User: A tryptophan follows two aspartates in a loop of the bacterial SynChlorMet cassette protein ScmD. What does a nanobody need to bind the site around it?

Target: MNRTDRPIANPIVVLREEFDDWAVLFNPDTAAAVGINPVGVAIWKRMDGKRSLKEIVLEIKTSFEDAPEAALEEITAFVDKLAEHGYVGYELKDDTDHRTI

Starting nanobody: QVQLVESGGGLVQPGGSLRLSCAASGFSFKWYTMNWVRQPPGKGLEWVSGISPGGRRTVYADSVEGRFTIIRDNDKKMVYLQMTSLKTEDTAVYYCAKDKGFGAVTKGGDFDHEGQGTQVTVSS

Here is the predicted structure of the unmutated complex.
């Protein structure tokens, strides 16, 4: 099963950032919430349907110095987890197809 | 390559105190929640405590709340566990662990690495 290269944050989900290394993604339709850290926030803000996952990873690596190879795998797993729980859309296919949630 | 080196364990009497240290290298230390986990003799891993990337949010297992304090120093890439009021039940090998994800720090953690560990023995 192919995964989209261009994740898009579900537009109904609300991001609320707090000052203590904490932010919340909240779905008002389901009342579901998940907490994320500052790196998670940076990833979330780049999921605009215009960046591939590969491009997002590259931008995060350059913005947060000392990014090891394991960061690619961990960023990918983070996005996949959000997609499983409806925070991210991913039914886009290769090249020319664009699909959103 | 992720490397985590624990130290500071030893033999201590019940009611005593120890401070464990963890030196981290090979990853962007300040990106990740860090955890302490422990393995009591003959048992599986038990999560002990976690600390957010900036150090502003800490969580503890119920069994250690009020007795243990987790601290991090991002400049030195160090994590510490200050243990007080130690009990025989705290006897274990203690491991420092990097969290796998970018979620907020929560009880139980989600981790994929551990060092060699440091032995803590609480005995009369």
């Amino acid at each position: 099963m192919n995964r989209t290269d261009r994740p898009i944050a579900n537009p109904i989900v609300v991001l609320r950032e707090e000052f203590d290394d904490w932010a919340v993604l909240f779905n008002p339709d389901t009342a579901a919430a998940v907490g994320i850290n500052p790196v998670g926030v940076a990833i979330w803000k780049r999921m605009d349907g215009k960046r591939s996952l590969k491009e997002i990873v590259l931008e995060i690596k350059t913005s947060f110095e000392d990014a090891p190879e394991a960061a690619l795998e961990e960023i990918t797993a983070f996005v996949d987890k959000l997609a499983e729980h409806g925070y991210v859309g991913y039914e886009l296919k290769d090249d020319t197809d664009h699909r959103t949630i | 390559q992720v490397q985590l080196v624990e130290s500071g364990g030893g033999l201590v009497q019940p009611g005593g105190s120890l401070r464990l240290s963890c030196a981290a290298s090979g990853f962007s230390f300040k990106w990740y929640t860090m955890n302490w986990v422990r393995q009591p003799p003959g048992k599986g891993l038990e999560w002990v405590s976690g600390i957010s990337p900036g150090g502003r949010r800490t969580v503890y297992a119920d069994s250690v709340e009020g007795r243990f304090t987790i601290i991090r120093d991002n400049d030195k890439k160090m994590v510490y566990l200050q243990m007080t009021s130690l009990k025989t039940e705290d006897t274990a090998v203690y491991y420092c662990a990097k969290d796998k994800g970018f979620g907020a720090v929560t009880k139980g953690g989600d981790f994929d690495h551990e060092g060699q560990g440091t032995q803590v023995t609480v005995s009369s």

Model: Every structure and outcome here is computed, with no affinity measured. Numbering runs sequentially along each chain, without an antibody scheme.

That tryptophan is the target's Trp22, beside Asp20 and Asp21. The site also includes a strand leading to Asn37, nonpolar helix residues such as Val39, Ile75 and Phe78, and an acidic loop carrying Glu65 and Asp66. The starting nanobody meets it mainly through residues 28 to 32, 52 to 57, Phe102 and Ala104.

User: What do K30R and P53T do in the first round?

Model: The pair is predicted to bind much more tightly, and both are carried forward in the best design so far. Lys30 has no steady partner, whereas Arg30 forms a salt bridge with target Glu65. Thr53 rests against target Asn37 as proline does, and binder Arg56 gains a backbone hydrogen bond to target Asp21. Either change could account for the gain.

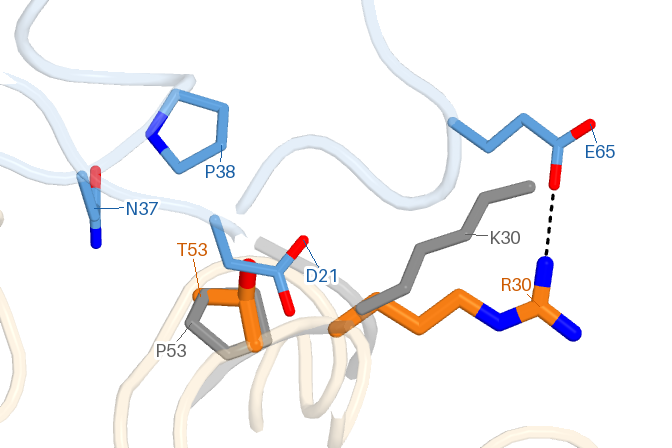
K30R and P53T, with old side chains in gray, new ones in orange, and target Asp21, Asn37, Pro38 and Glu65 in blue. These views use one predicted model apiece and draw its polar contacts as dashes; a bond that most other predictions lack is treated as absent in the text.

User: Building on that, what about F102M?

Model: It scores far below the best design so far. Methionine keeps the backbone hydrogen bond to target Asn37 and still touches Val39, Ile43, Glu74, Ile75 and Phe78, so the contacts alone don't explain the drop. A flat, rigid ring may fill this pocket better than a flexible chain.

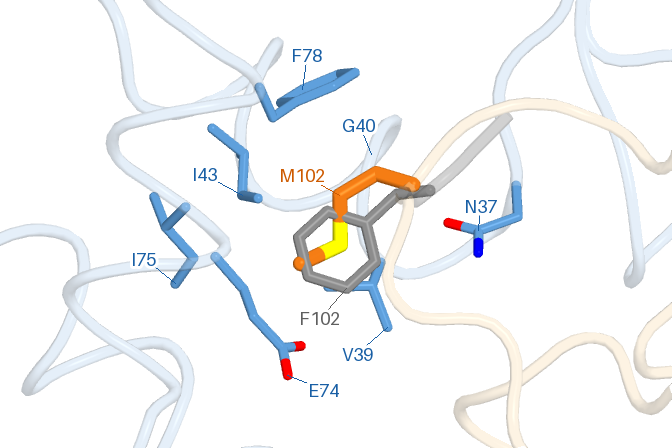
F102M among target Val39, Ile43, Ile75 and Phe78.

User: And W31F?

Model: The modelled interaction gets much weaker. Binder Trp31 lies against target Val39, Ile60, Phe64, Ala67 and Pro68 and hydrogen-bonds to the Glu65 backbone. The variant cannot be placed reliably. Phenylalanine is smaller and lacks the indole NH, so it plausibly gives up both packing and that bond.

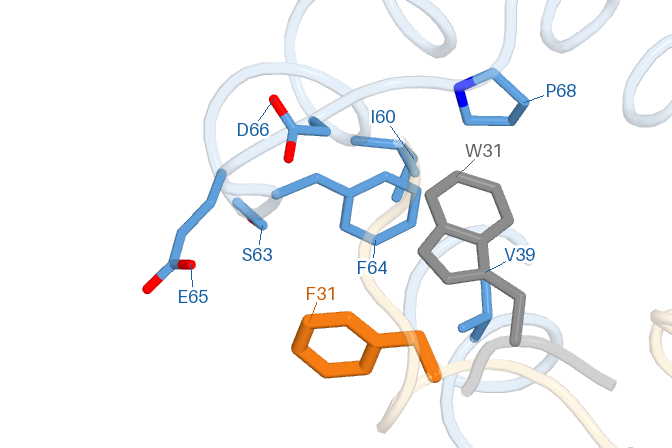
W31F beside target Val39, Ile60, Phe64 and Glu65.

User: How do Y32E and F102V fare together?

Model: They are computed to be strongly unfavorable, with no dependable pose. Binder Tyr32 donates a hydrogen bond to target Glu74, which a glutamate might repel, and valine probably reaches less deeply into the pocket than Phe102. This round cannot separate those effects.

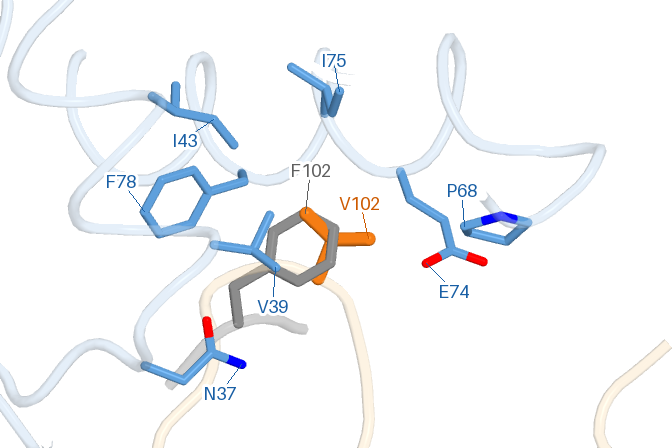
F102V with target Val39, Ile43, Glu74 and Phe78.

User: What happens with T53S and R57T?

Model: This variant is predicted to bind more weakly. Ser53 only grazes target Asn37, and Thr57 gives up the arginine's salt bridge to target Asp20 and most of its contact with Trp22. Binder Gly55 also loses its backbone hydrogen bond to target Asp21. Either shorter side chain could be responsible.

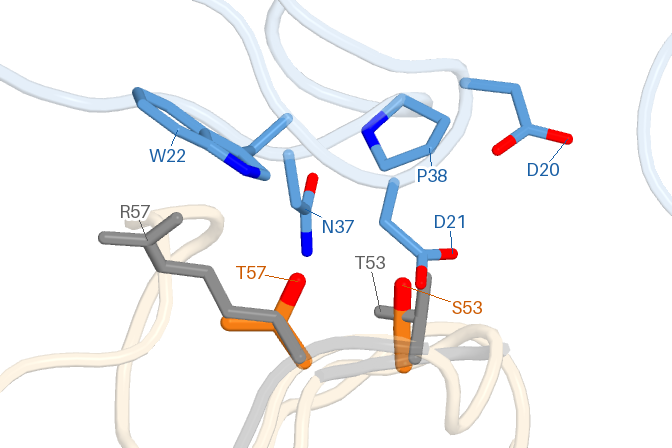
T53S and R57T near target Asp20, Asp21, Trp22 and Asn37.

User: And S28G with S52T?

Model: The pair scores about level with the best design so far and is not adopted. Gly28 lacks the hydroxyl that bonds to the backbone of target Asp66, though binder Trp31 gains contact with that residue. Thr52 retains a hydroxyl and, like serine, bonds to target Asp21.

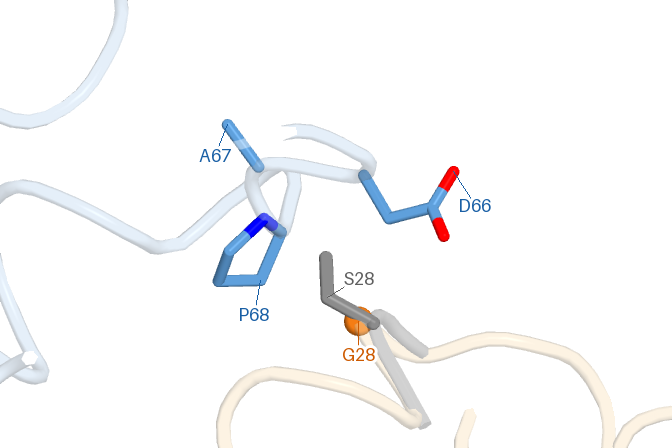
S28G beside target Asp66, Ala67 and Pro68.

User: What does W31K do?

Model: Predicted binding is far weaker, and the variant's position is uncertain. Lysine offers a narrow, charged side chain where tryptophan spreads across target Val39, Ile60 and Phe64. Together with W31F, this suggests that the patch suits the full indole ring.

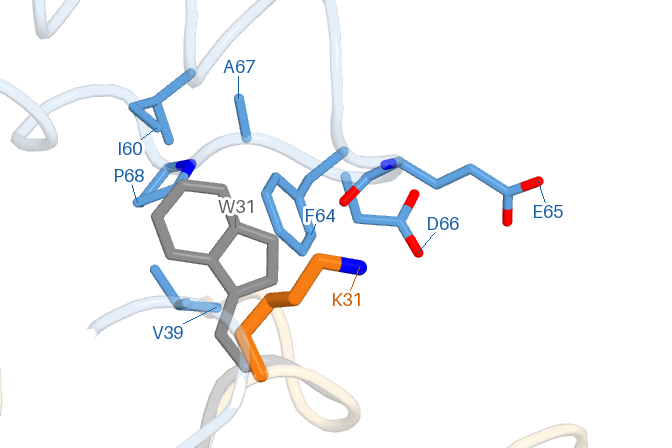
W31K laid onto the earlier design's pose, with target Val39, Ile60, Phe64 and Pro68.

User: How about F102L?

Model: It is computed to be highly unfavorable. Leucine hydrogen-bonds to target Asn37 through its backbone and still meets Val39 and Phe78, but loses the ring's packing against Ile43, Glu74 and Ile75. Being nonpolar appears insufficient without the size and shape to match.

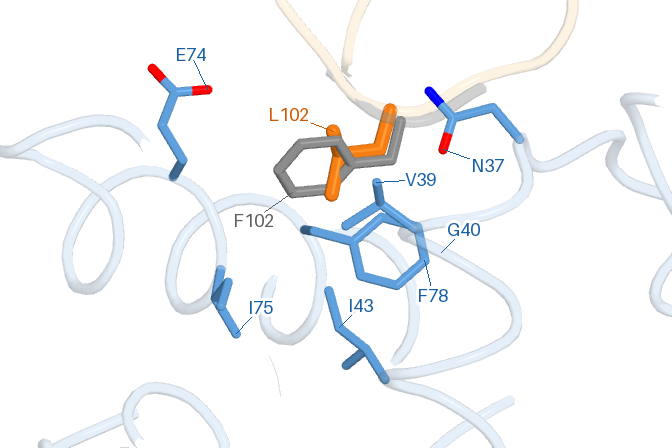
F102L among target Val39, Ile43, Ile75 and Phe78.

User: What about T53G and G109S?

Model: Together they score far below the best design so far, and no reliable pose emerges. Glycine removes the side chain that touches target Asn37 and may loosen the binder's loop. Gly109 has no steady target contact, but replacing it could alter its own loop, so the cause stays open.

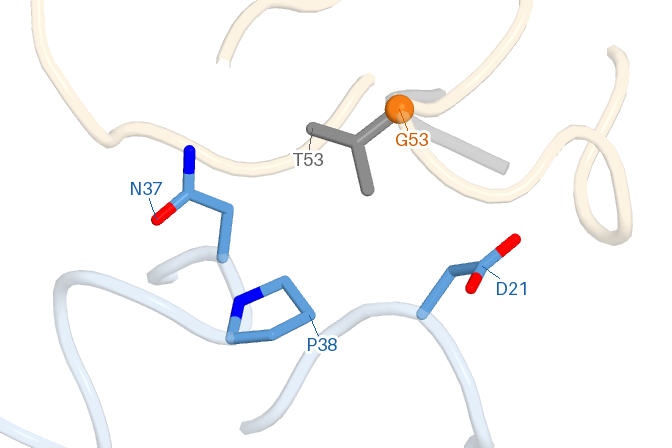
T53G near target Asp21, Asn37 and Pro38.

User: And D110A?

Model: The modelled interaction gets weaker. Binder Asp110 forms a salt bridge with target Lys81, while alanine finds no lasting partner. The bridge from binder Arg30 to target Glu65 also disappears. Even at a largely acidic site, a negative charge seems useful where it faces a lysine.

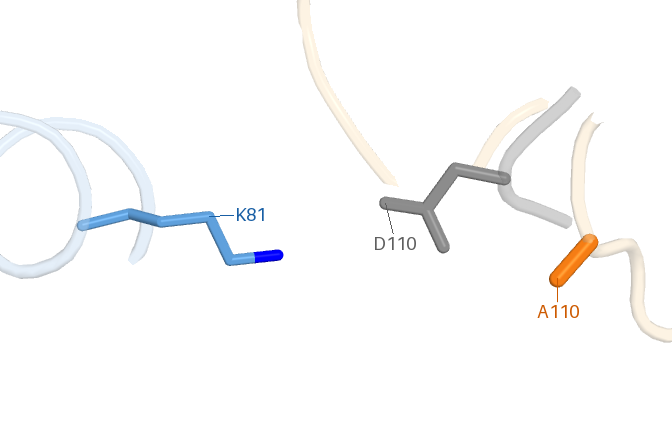
D110A with target Lys81.

User: What comes of combining R57M and F102L?

Model: The combination is predicted to bind much more weakly. Met57 stays against target Trp22 but has no charge to pair with Asp20. Leu102 again misses target Ile43, Glu74 and Ile75. Since F102L alone causes a large drop, this says little about methionine at 57.

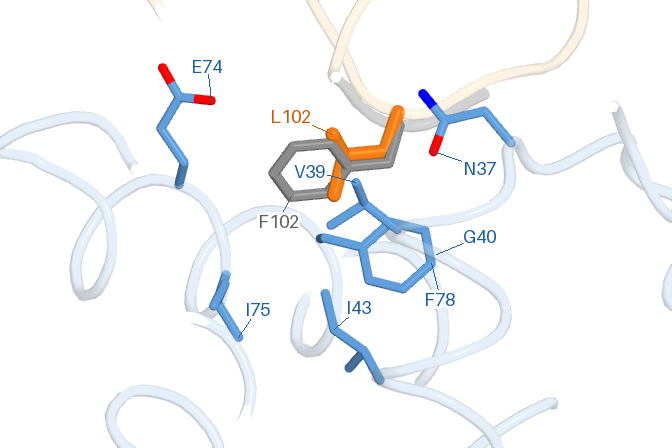
F102L with target Asn37, Ile43, Glu74 and Ile75.

User: How does Y32F do?

Model: Predicted binding is essentially unchanged, so Tyr32 stays. Removing the hydroxyl removes the hydrogen bond to target Glu74 and leaves the ring just brushing it. That bond may add little because water can satisfy the same groups.

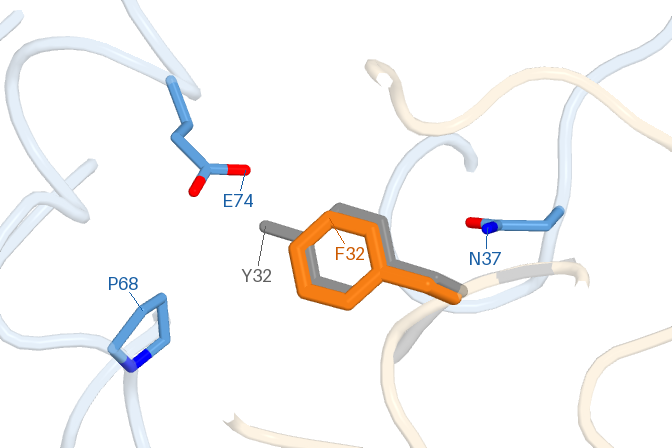
Y32F near target Asn37, Pro68 and Glu74.

User: And G54F?

Model: It is computed to be roughly neutral and is not kept. The backbone hydrogen bond to target Asp21 survives, and the new ring leans on Asp21 and Pro38. There appears to be room for bulk here, but the added contact brings no clear benefit.

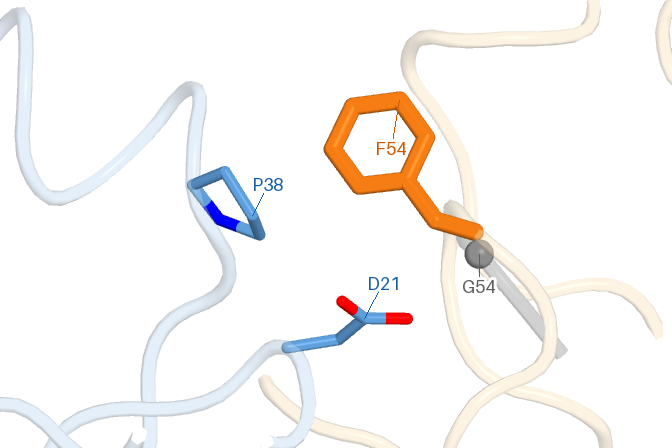
G54F beside target Asp21 and Pro38.

User: What is the effect of S28D?

Model: The modelled interaction becomes far weaker, with no trustworthy placement. Binder Ser28 hydrogen-bonds to the backbone of target Asp66. Aspartate would bring a negative charge close to that residue and Glu65, so repulsion is a likely explanation.

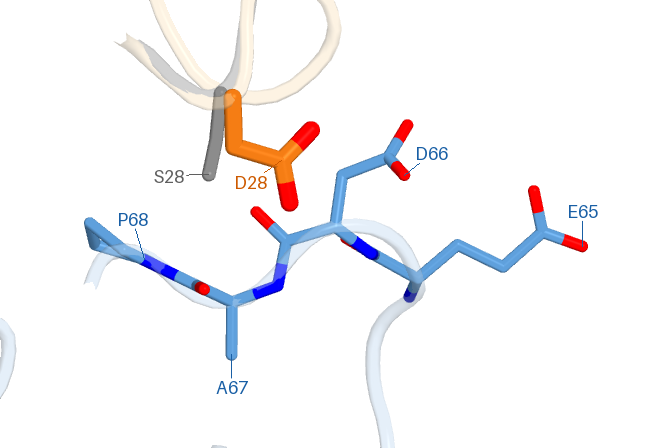
S28D laid onto the earlier design's pose, with target Glu65, Asp66, Ala67 and Pro68.

User: What about S28H with F102K?

Model: This pair scores far below the best design so far, and its contacts cannot be read with confidence. Lys102 would put a charge into the mostly nonpolar pocket that phenylalanine fills, while His28 might crowd the target loop around Asp66. Neither effect is isolated.

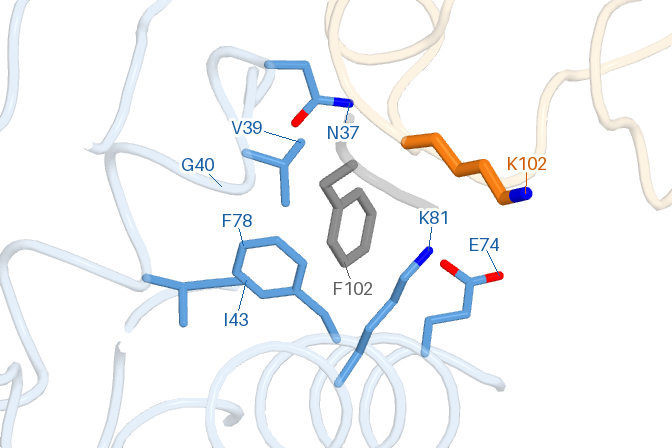
F102K with target Val39, Ile43, Glu74 and Phe78.

User: And R57T by itself?

Model: It scores about the same, and Arg57 is retained. Threonine loses the salt bridge to target Asp20 and only skims Trp22, while binder Ser52 and Arg56 lose packing against target Asp21. However, Arg56 now pairs with Asp20, perhaps compensating. The earlier loss with T53S and R57T therefore probably involves Ser53, alone or in combination.

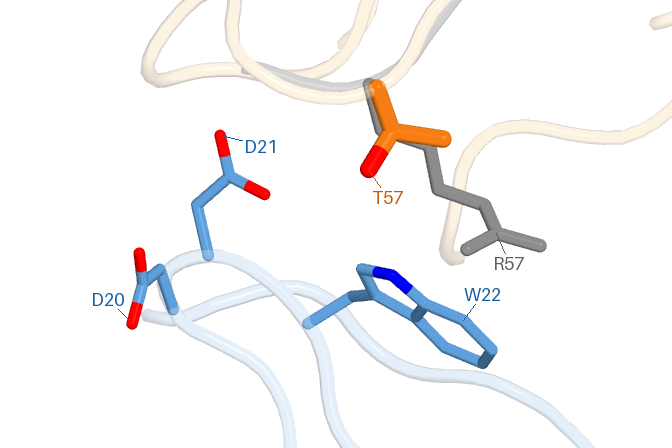
R57T beside target Asp20, Asp21 and Trp22.

User: How do S52R and G103T fare?

Model: They are computed to be very unfavorable, leaving the pose unresolved. Binder Ser52 hydrogen-bonds to target Asp21, and Gly103 lightly contacts target Gly35, Ile36 and Asn37. Either larger replacement could crowd the interface, even though arginine's charge complements the nearby aspartates.

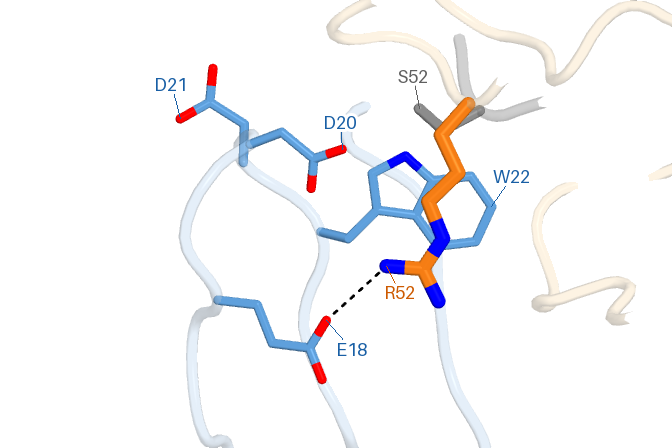
S52R near target Glu18, Asp20, Asp21 and Trp22.

User: What does S28G do by itself?

Model: It is predicted to bind more tightly and becomes part of the best design so far. Glycine gives up serine's hydrogen bond to the target Asp66 backbone, but binder Arg30 gains a salt bridge with Asp66. Extra room or flexibility may allow that pairing. The level result with S52T suggests that Thr52 offsets the benefit.

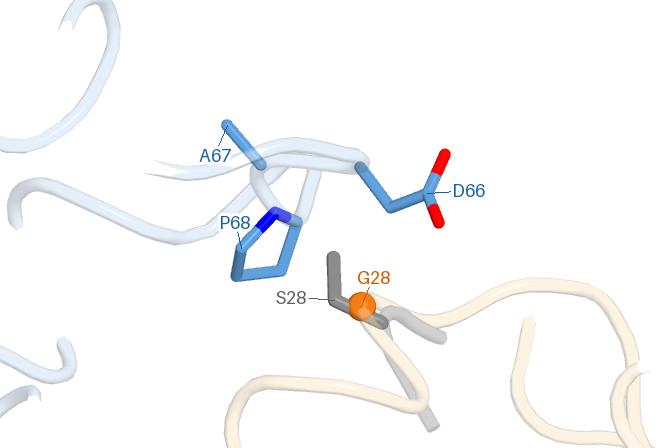
S28G with target Asp66, Ala67 and Pro68.

User: On that design, what about Y32F with T33A?

Model: The modelled interaction gets stronger, and both changes are kept. Phe32 rests against target Glu74 in place of tyrosine's hydrogen bond, while neither Thr33 nor Ala33 steadily contacts the target. Y32F alone is neutral in the earlier design, so Ala33 or Gly28 may help the ring settle, but the contacts don't establish why.

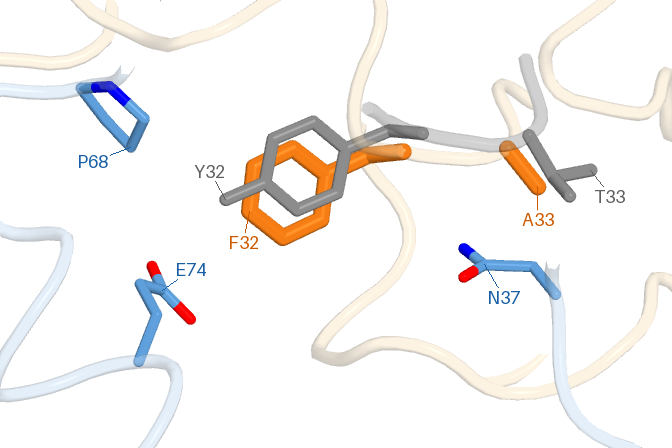
Y32F and T33A near target Asn37, Pro68 and Glu74.

User: Which design is best overall?

Model: The one carrying S28G, K30R, Y32F, T33A and P53T. It is predicted to bind much more tightly than the start, with a confidently modelled interface.

Final nanobody: QVQLVESGGGLVQPGGSLRLSCAASGFGFRWFAMNWVRQPPGKGLEWVSGISTGGRRTVYADSVEGRFTIIRDNDKKMVYLQMTSLKTEDTAVYYCAKDKGFGAVTKGGDFDHEGQGTQVTVSS

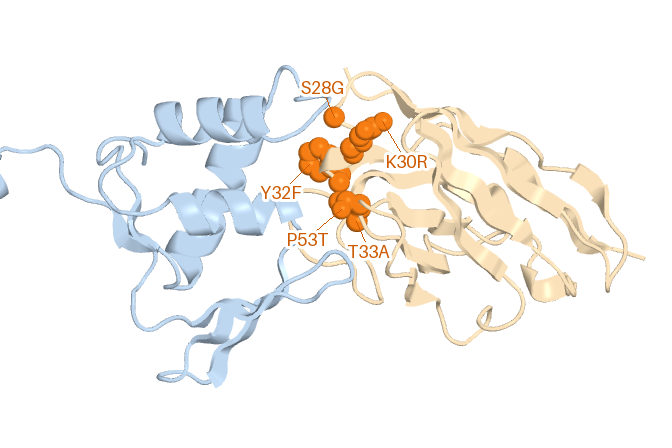
The whole final complex, with the target in pale blue, the binder in pale orange and side chains that differ from the start as orange spheres.

User: So what does this target want from a binder?

Model: The predictions favor two aromatic anchors. Binder Trp31 covers the target patch around Val39, Ile60 and Phe64 and bonds to the Glu65 backbone. Binder Phe102 fills the pocket lined by target Ile43, Ile75 and Phe78. Alongside, the backbones of Phe102 and Ala104 pair with those of target Asn37 and Gly35.

Around this core, they favor positive charges and hydrogen-bond donors facing the acidic loops. Binder Arg30 reaches target Glu65 and Asp66 in the best designs, which have glycine at 28. Binder Ser52, Arg56, Arg57 and the backbone at 54 and 55 engage target Asp20 and Asp21, while Thr53 meets target Asn37. Binder positions 54 and 57 each tolerate a substitution, and Phe32 with Ala33 is favored as a pair.

They disfavor smaller or more flexible replacements for either anchor, an aspartate at binder position 28, and removing the charge of binder Asp110. Shrinking Thr53 or enlarging Ser52 and Gly103 on the binder also looks risky, though that evidence comes only from paired changes.